The starting design is a 123-residue nanobody (VHH) modelled against an ACT domain protein from an uncultured archaeon.

Target sequence: METSVSKSNKSFPWTRVLVAIIEDRPNIIGPCCVVLGEGKINIASMHVGRIAEGRPQLMVLGIDQMVSDEIMKKFSSVPGVLSAKMVEL

Starting nanobody: QVQLVETGGGLVQAGGSLRLSCVASGGDFIIIIMGWFRQAPGKERDFVAGIDGDGTGTYYQDSVKGRFTISRDNAKNTVYLQMNSLKPEDTAVYYCKAIYFDPSSSSGSDSVWGRGTLVTVSS

Each chain is numbered sequentially, without an antibody numbering scheme. The nanobody covers a largely hydrophobic face of the target's strands and neighbouring loops. In CDR1, Ile30 rests on target Ile51, Ile32 on target Val19, Leu58 and Val60, and Ile33 on target Trp14. Framework Phe47 and CDR2 Tyr59 meet the target loop spanning Phe12 to Trp14, while CDR2 Asp52 hydrogen bonds to target His47.

In CDR3, Lys97 and Ile99 together cover target Val17, Val87 and Leu89, and Phe101 lies against target Ile21, Ile51 and Leu58. Nanobody Ser109 touches target Val19 and makes a backbone hydrogen bond to target Lys85.

All structures and binding outcomes here are computational estimates, and none has been measured. Each candidate is built from and compared with the parent, the best design so far.

## Candidate 1: position 30

The CDR1 replacement p.Ile30Val is predicted to be tolerated, leaving binding about the same. Valine is one carbon smaller than isoleucine, and it only grazes target Ile51 where the old side chain packed against it. That contact therefore seems to contribute little. The starting design remains the parent.

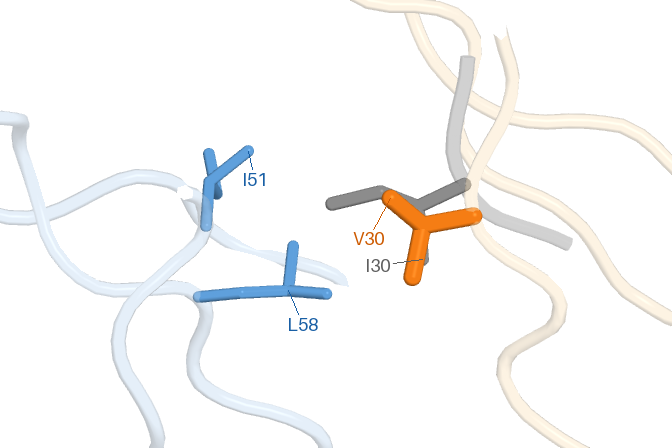
Replacement p.Ile30Val near target Ile51 and Leu58, with the old side chain gray, the new one orange and target residues blue. In every panel, a dashed line is a polar contact in that particular model; the text counts only contacts that most of the models share.

## Candidate 2: positions 32 and 107

Combining p.Ile32Leu in CDR1 with p.Ser107Thr in CDR3 gives a poorer predicted binder. In the parent, Ile32 sits on target Val19, Leu58 and Val60, and Ser107 brushes target Lys85. Both replacements are conservative, but the candidate cannot be placed reliably on the target, so contacts cannot explain the loss. Neither is kept.

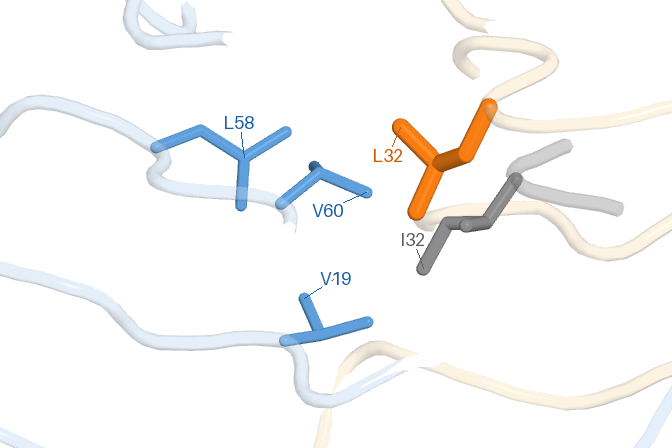
The site of p.Ile32Leu, with target Val19, Leu58 and Val60.

## Candidate 3: position 53

In CDR2, p.Gly53Val is predicted to strengthen binding. Glycine has no lasting contact with the target, whereas valine reaches target Trp14 and His47. Laying a nonpolar side chain against these rings plausibly buries surface that glycine leaves uncovered. Elsewhere, nanobody Ile33 gains target Leu89, and nanobody Tyr59 leaves target Trp14. This candidate becomes the parent.

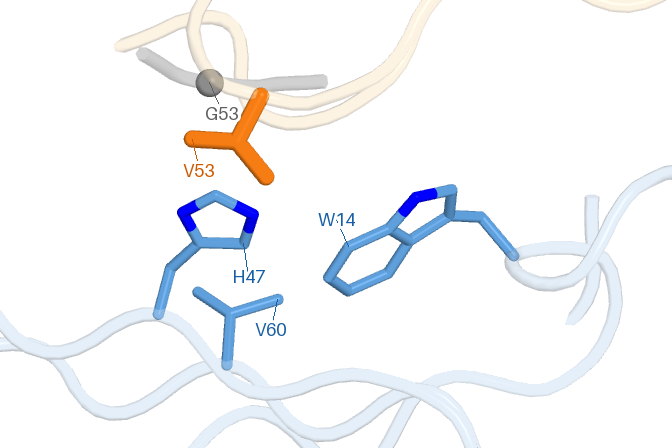
Target Trp14, His47 and Val60 around p.Gly53Val.

## Candidate 4: positions 34 and 59

With p.Met34Leu in CDR1 and p.Tyr59Leu in CDR2, the nanobody is expected to be a weaker binder. Position 34 trades a faint contact with target Phe12 for one with target Leu89. Leu59 keeps target Phe12 but meets target Trp14 instead of Pro13, perhaps missing the fit of an aromatic ring against proline. The parent's Ile33 contact with target Phe12 and its Asp110 salt bridge to target Lys85 also disappear. The pair is discarded.

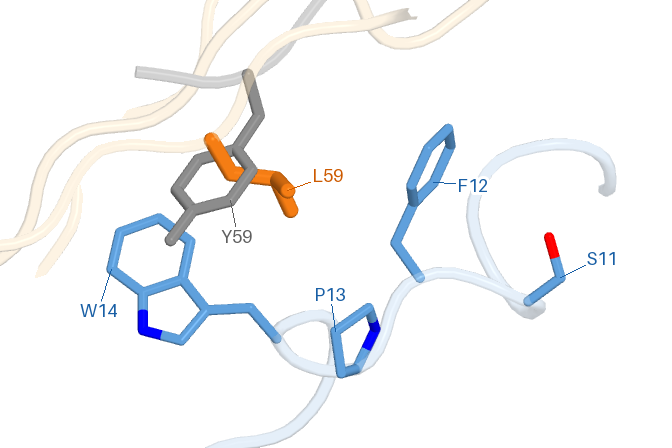
Replacement p.Tyr59Leu beside target Ser11, Phe12, Pro13 and Trp14.

## Candidate 5: positions 33 and 101

The pairing of p.Ile33Pro in CDR1 and p.Phe101Leu in CDR3 is predicted to be severely damaging. The parent's Ile33 touches target Phe12, Trp14 and Leu89, and its Phe101 touches target Ile21 and Ile51, so two hydrophobic patches are altered at once. Proline also restricts the backbone and removes an amide hydrogen, which might distort CDR1, but no dependable pose is available to show this. The parent stays.

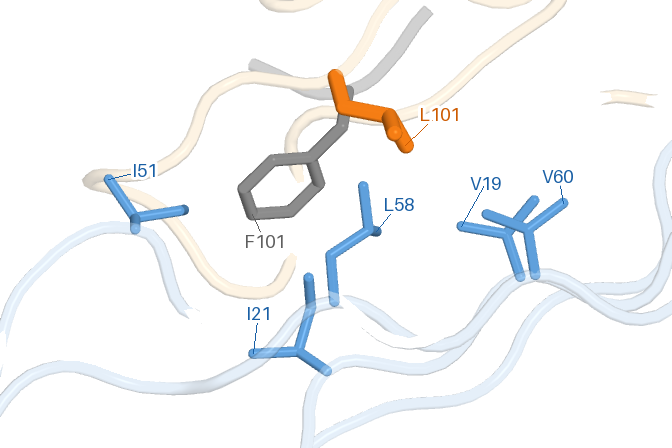
A view of p.Phe101Leu with target Val19, Ile21, Ile51, Leu58 and Val60.

## Candidate 6: positions 33, 53 and 101

Here p.Ile33Pro and p.Phe101Leu come with p.Val53Leu in CDR2, and the result is a far poorer predicted binder. Leucine preserves the nonpolar character with which the parent's Val53 meets target Trp14 and His47, but it does not rescue the other two replacements. The candidate's placement is too uncertain to judge Leu53 itself, and none of the three is retained.

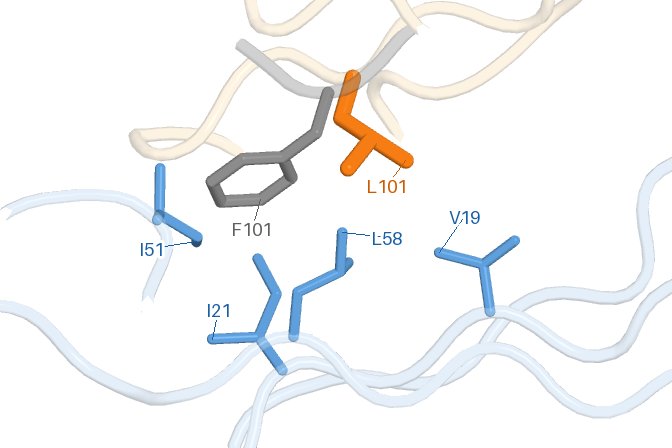
Target Val19, Ile21, Ile51 and Leu58 near p.Phe101Leu.

## Candidate 7: position 50

On its own, p.Gly50Arg in CDR2 is predicted to weaken binding. Glycine only skims target Phe12. Arginine reaches target Trp14 and Leu89, but the nanobody shifts: its Ile33 and Tyr59 lose target Phe12, its Phe47 loses target Asn9, and its Tyr59 picks up target Trp14. The long side chain appears to make its contacts at its neighbours' expense, and Gly50 is retained.

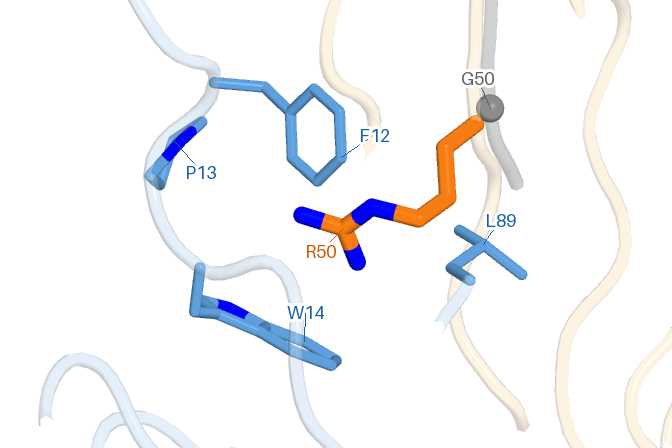
Replacement p.Gly50Arg among target Phe12, Pro13, Trp14 and Leu89.

## Candidate 8: position 101

The CDR3 replacement p.Phe101Gly yields a poorer predicted binder. Packing against target Ile21 and Ile51 vanishes with the ring, and the pose moves. Nanobody Ile33 and Phe47 lose target Phe12 and Asn9, respectively, and the salt bridge to target Lys85 breaks, although nanobody Tyr59 gains target Trp14. The ring probably helps seat the whole nanobody, and it stays in the parent.

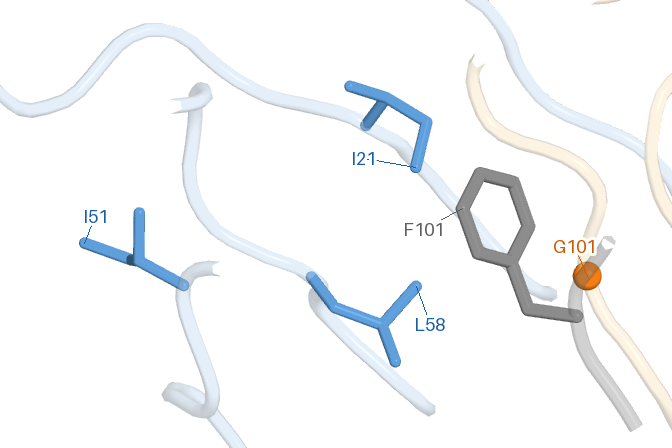
The site of p.Phe101Gly, with target Ile21, Ile51 and Leu58.

## Candidate 9: positions 33, 53 and 101

Together, p.Ile33Pro, p.Val53Ile and p.Phe101Leu, one in each CDR, are predicted to weaken binding greatly. In a shifted pose, Pro33 has no stable target contact, Ile53 meets target His47 and Val60, and Leu101 keeps only target Ile21. Nanobody Ile32 loses target Val19 and Val60, while target Leu89 passes from nanobody Phe37 to Met34. The candidate is dropped. All three candidates pairing Pro33 with Leu101 fare much worse than the parent, which implicates the pair without separating its members.

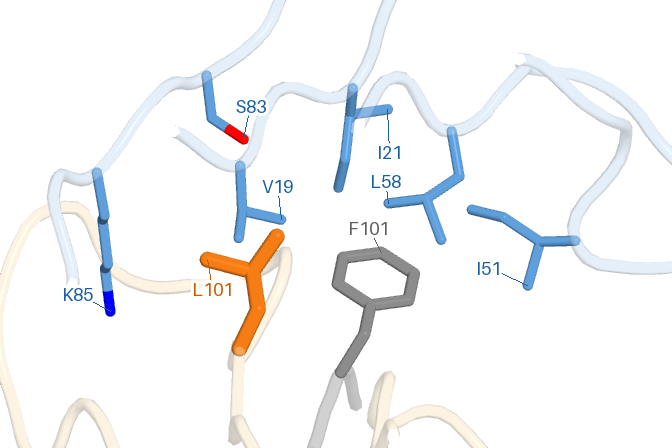
Replacement p.Phe101Leu with target Val19, Ile21, Ile51, Leu58, Ser83 and Lys85.

## Candidate 10: positions 50 and 110

A nanobody carrying p.Gly50Asp in CDR2 and p.Asp110Gly in CDR3 is expected to be a much weaker binder. It adopts a different pose, in which position 50 leaves target Phe12 to touch target Ile51 and form a salt bridge with target Arg55. Gly110 cannot maintain the bridge to target Lys85. The new charge pair apparently fails to compensate for the rearrangement, so the parent is unchanged.

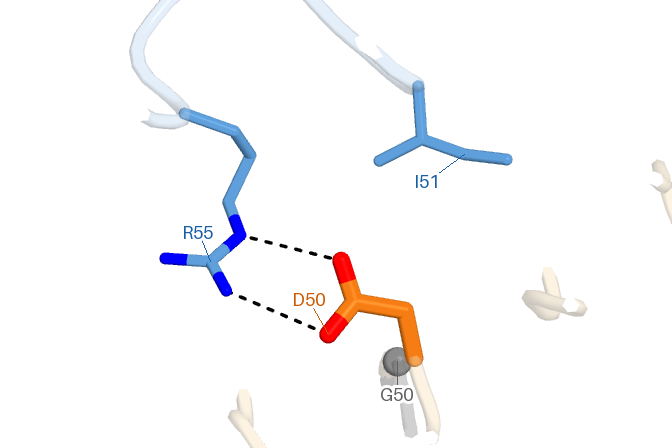
Replacement p.Gly50Asp near target Ile51 and Arg55, with the parent laid onto the new pose.

## Candidate 11: positions 34 and 109

Introducing p.Met34Arg in CDR1 and p.Ser109Met in CDR3 is predicted to be highly damaging. The parent's Met34 lightly touches target Phe12, while its Ser109 lies against target Val19 and bonds through the backbone to target Lys85. A charge near hydrophobic surface or extra bulk beside that bond could each be costly, but without a trustworthy pose these remain guesses. Both replacements are set aside.

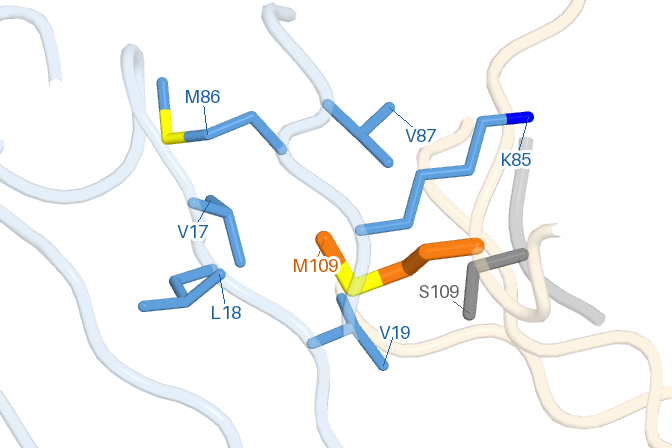
Replacement p.Ser109Met laid onto the parent's pose, near target Val17, Val19, Lys85 and Val87.

## Candidate 12: positions 101 and 110

Two CDR3 replacements, p.Phe101Ile and p.Asp110Tyr, make a poorer predicted binder. Ile101 keeps target Ile51 but exchanges target Ile21 for Leu58. Uncharged Tyr110 merely grazes target Lys85 and Val87, giving up the salt bridge, and nanobody Ile33 moves from target Phe12 to Val17. The loss of the ring at 101, the charge at 110 or both may be responsible. Neither replacement goes forward.

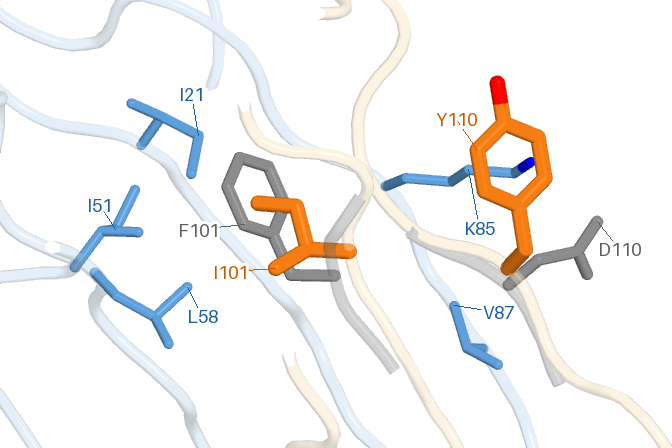
Target Ile21, Ile51, Leu58, Lys85 and Val87 around p.Phe101Ile and p.Asp110Tyr.

## Candidate 13: positions 32, 53 and 106

The combination of p.Ile32Leu in CDR1, p.Val53Ile in CDR2 and p.Ser106Glu in CDR3 is predicted to be advantageous. Ile53 keeps target Trp14 and His47 and, with its extra carbon, also reaches target Val60. Leu32 holds target Val19 and Val60 but loses Leu58, and nanobody Ile30 leaves target Ile51. Position 106 has no persistent contact before or after. Wider packing at 53 is a plausible explanation, though no replacement is isolated. All three enter the new parent.

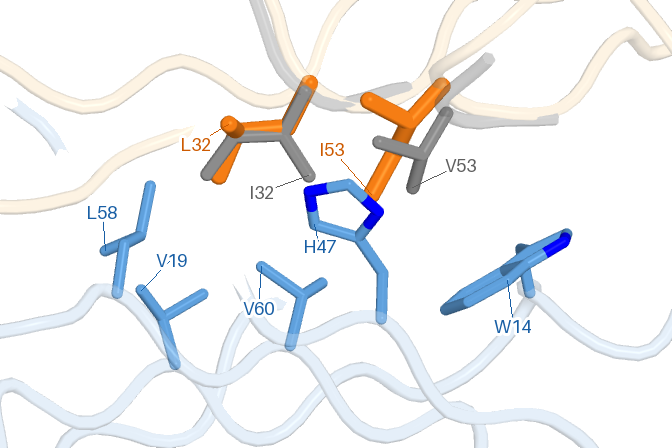
Replacements p.Ile32Leu and p.Val53Ile with target Trp14, Val19, His47, Leu58 and Val60.

## Candidate 14: positions 53 and 59

Within CDR2, p.Ile53Val and p.Tyr59Met are together predicted to weaken binding. Val53 retains target His47 but loses Trp14 and Val60. Flexible Met59 keeps tyrosine's partners, target Phe12 and Pro13, and adds Ser11. Nanobody Lys97 gains a hydrogen bond to the backbone of target Leu89, while nanobody Ile33 loses target Phe12. Reduced packing at 53 or the missing ring at 59 could outweigh the gains. The parent stands.

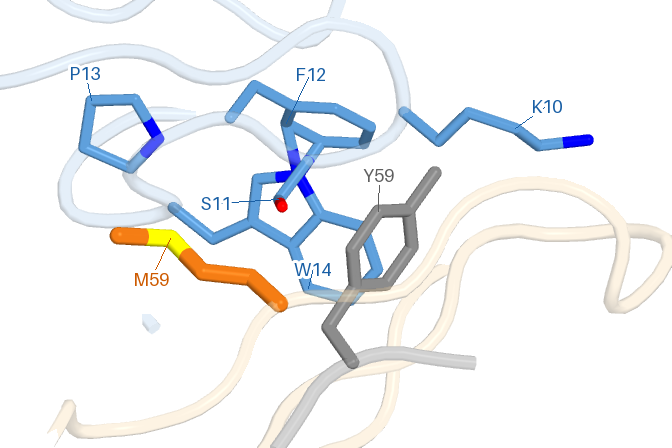
Replacement p.Tyr59Met along the target loop from Lys10 to Trp14.

## Candidate 15: positions 34 and 107

Combining p.Met34Ala in CDR1 with p.Ser107Asn in CDR3 produces a better predicted binder. The parent's Ser107 rests on target Lys85, whereas Asn107 packs against target Ile21 and Ser83 and hydrogen bonds to both target Ser83 and the backbone of target Val19. An amide can donate and accept hydrogen bonds, which suits exposed polar groups on strands. Ala34 stays marginal, brushing target Phe12 and now Leu89. The contacts point to Asn107, but the smaller residue at 34 may also help. Both are carried forward.

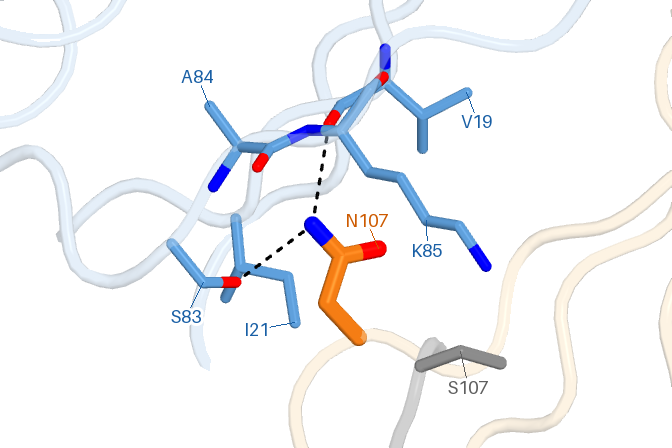
Replacement p.Ser107Asn with target Val19, Ile21 and Ser83 to Lys85, the parent laid onto the new pose.

## Candidate 16: positions 31, 53 and 111

With p.Ile31Leu in CDR1, p.Ile53Val in CDR2 and p.Ser111Pro in CDR3, the candidate is expected to be a far weaker binder. Position 31 still lacks a steady contact, and position 53 still touches target His47. Pro111 meets target Val87 but, having no donor group, forfeits serine's hydrogen bond to the backbone of target Glu88, a possible cause of the decline.

The pose also shifts. Nanobody Asp52, Tyr59 and Ser109 lose target Trp14, Phe12 and Val19, respectively, while nanobody Ile33 gains target Val17 and nanobody Gly108 forms a backbone hydrogen bond to target Lys85. The parent is kept.

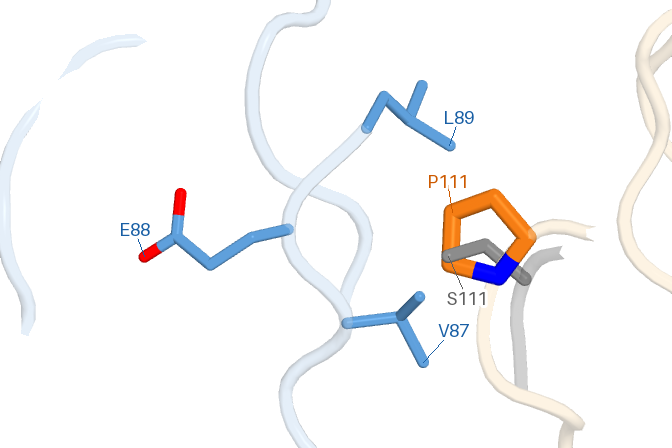
Target Val87, Glu88 and Leu89 beside p.Ser111Pro.

## Candidate 17: positions 33 and 54

The replacements p.Ile33Tyr in CDR1 and p.Asp54Glu in CDR2 are jointly predicted to be damaging. Tyr33 gives up target Phe12, keeps Trp14, adds Val17 and Val60, and hydrogen bonds to target Ser45. The longer Glu54 packs against target His47, which aspartate only skims. Nanobody Phe37 and Tyr59 also gain target Phe12 and Trp14, respectively. These mostly added contacts do not explain the outcome, and the pair is not adopted.

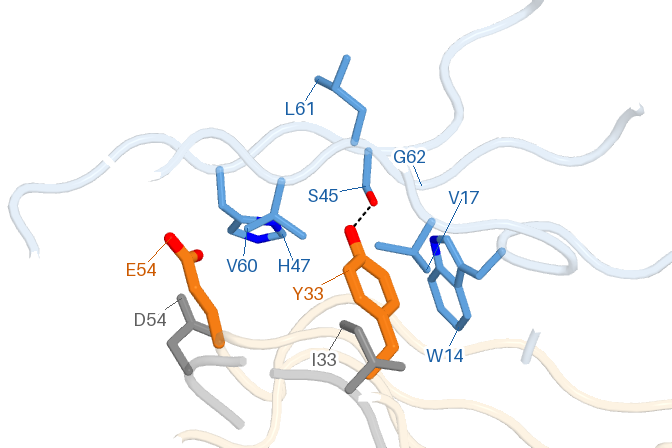
Replacements p.Ile33Tyr and p.Asp54Glu near target Trp14, Val17, Ser45, His47 and Val60.

## The resulting design

Candidate 15 is the best design overall and a far better predicted binder than the start, although its interface is modelled with only moderate confidence. Relative to the start, it carries p.Ile32Leu, p.Met34Ala, p.Gly53Ile, p.Ser106Glu and p.Ser107Asn.

Final nanobody: QVQLVETGGGLVQAGGSLRLSCVASGGDFIILIAGWFRQAPGKERDFVAGIDIDGTGTYYQDSVKGRFTISRDNAKNTVYLQMNSLKPEDTAVYYCKAIYFDPSSENGSDSVWGRGTLVTVSS

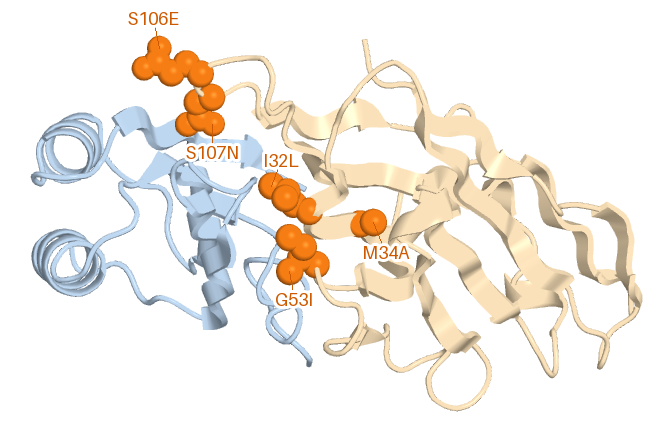
The final complex, with the target pale blue, the nanobody pale orange and side chains that differ from the start as orange spheres.

## What this target wants from a binder

The predictions favor hydrophobic coverage of the target's strands. In the final design, Leu32 covers target Val19, Leu58 and Val60, Ile99 covers target Val17 and Val87 to Leu89, and Phe101 covers target Ile21, Ile51 and Leu58. Nanobody Ile33, Phe47 and Tyr59 hold the target loop around Phe12. A branched nonpolar residue at nanobody position 53, against target His47, has the clearest support, since valine there is the only gain isolated by a single replacement.

Around this core, the predictions favor compact polar residues that hydrogen bond to the strands: nanobody Asn107 with target Val19 and Ser83, Ser109 with target Lys85, and Ser111 with target Glu88. They also favor keeping glycine at 50 and aromatic rings at 59 and 101.

They disfavor arginine at nanobody position 50 and glycine at 101, each tested alone. Proline at 33 or 111, aspartate at 50, arginine at 34, methionine at 109 and loss of Asp110 also look risky, though they appear only in combinations. Added contacts are no guarantee of stronger predicted binding, especially when they move the nanobody from its existing pose.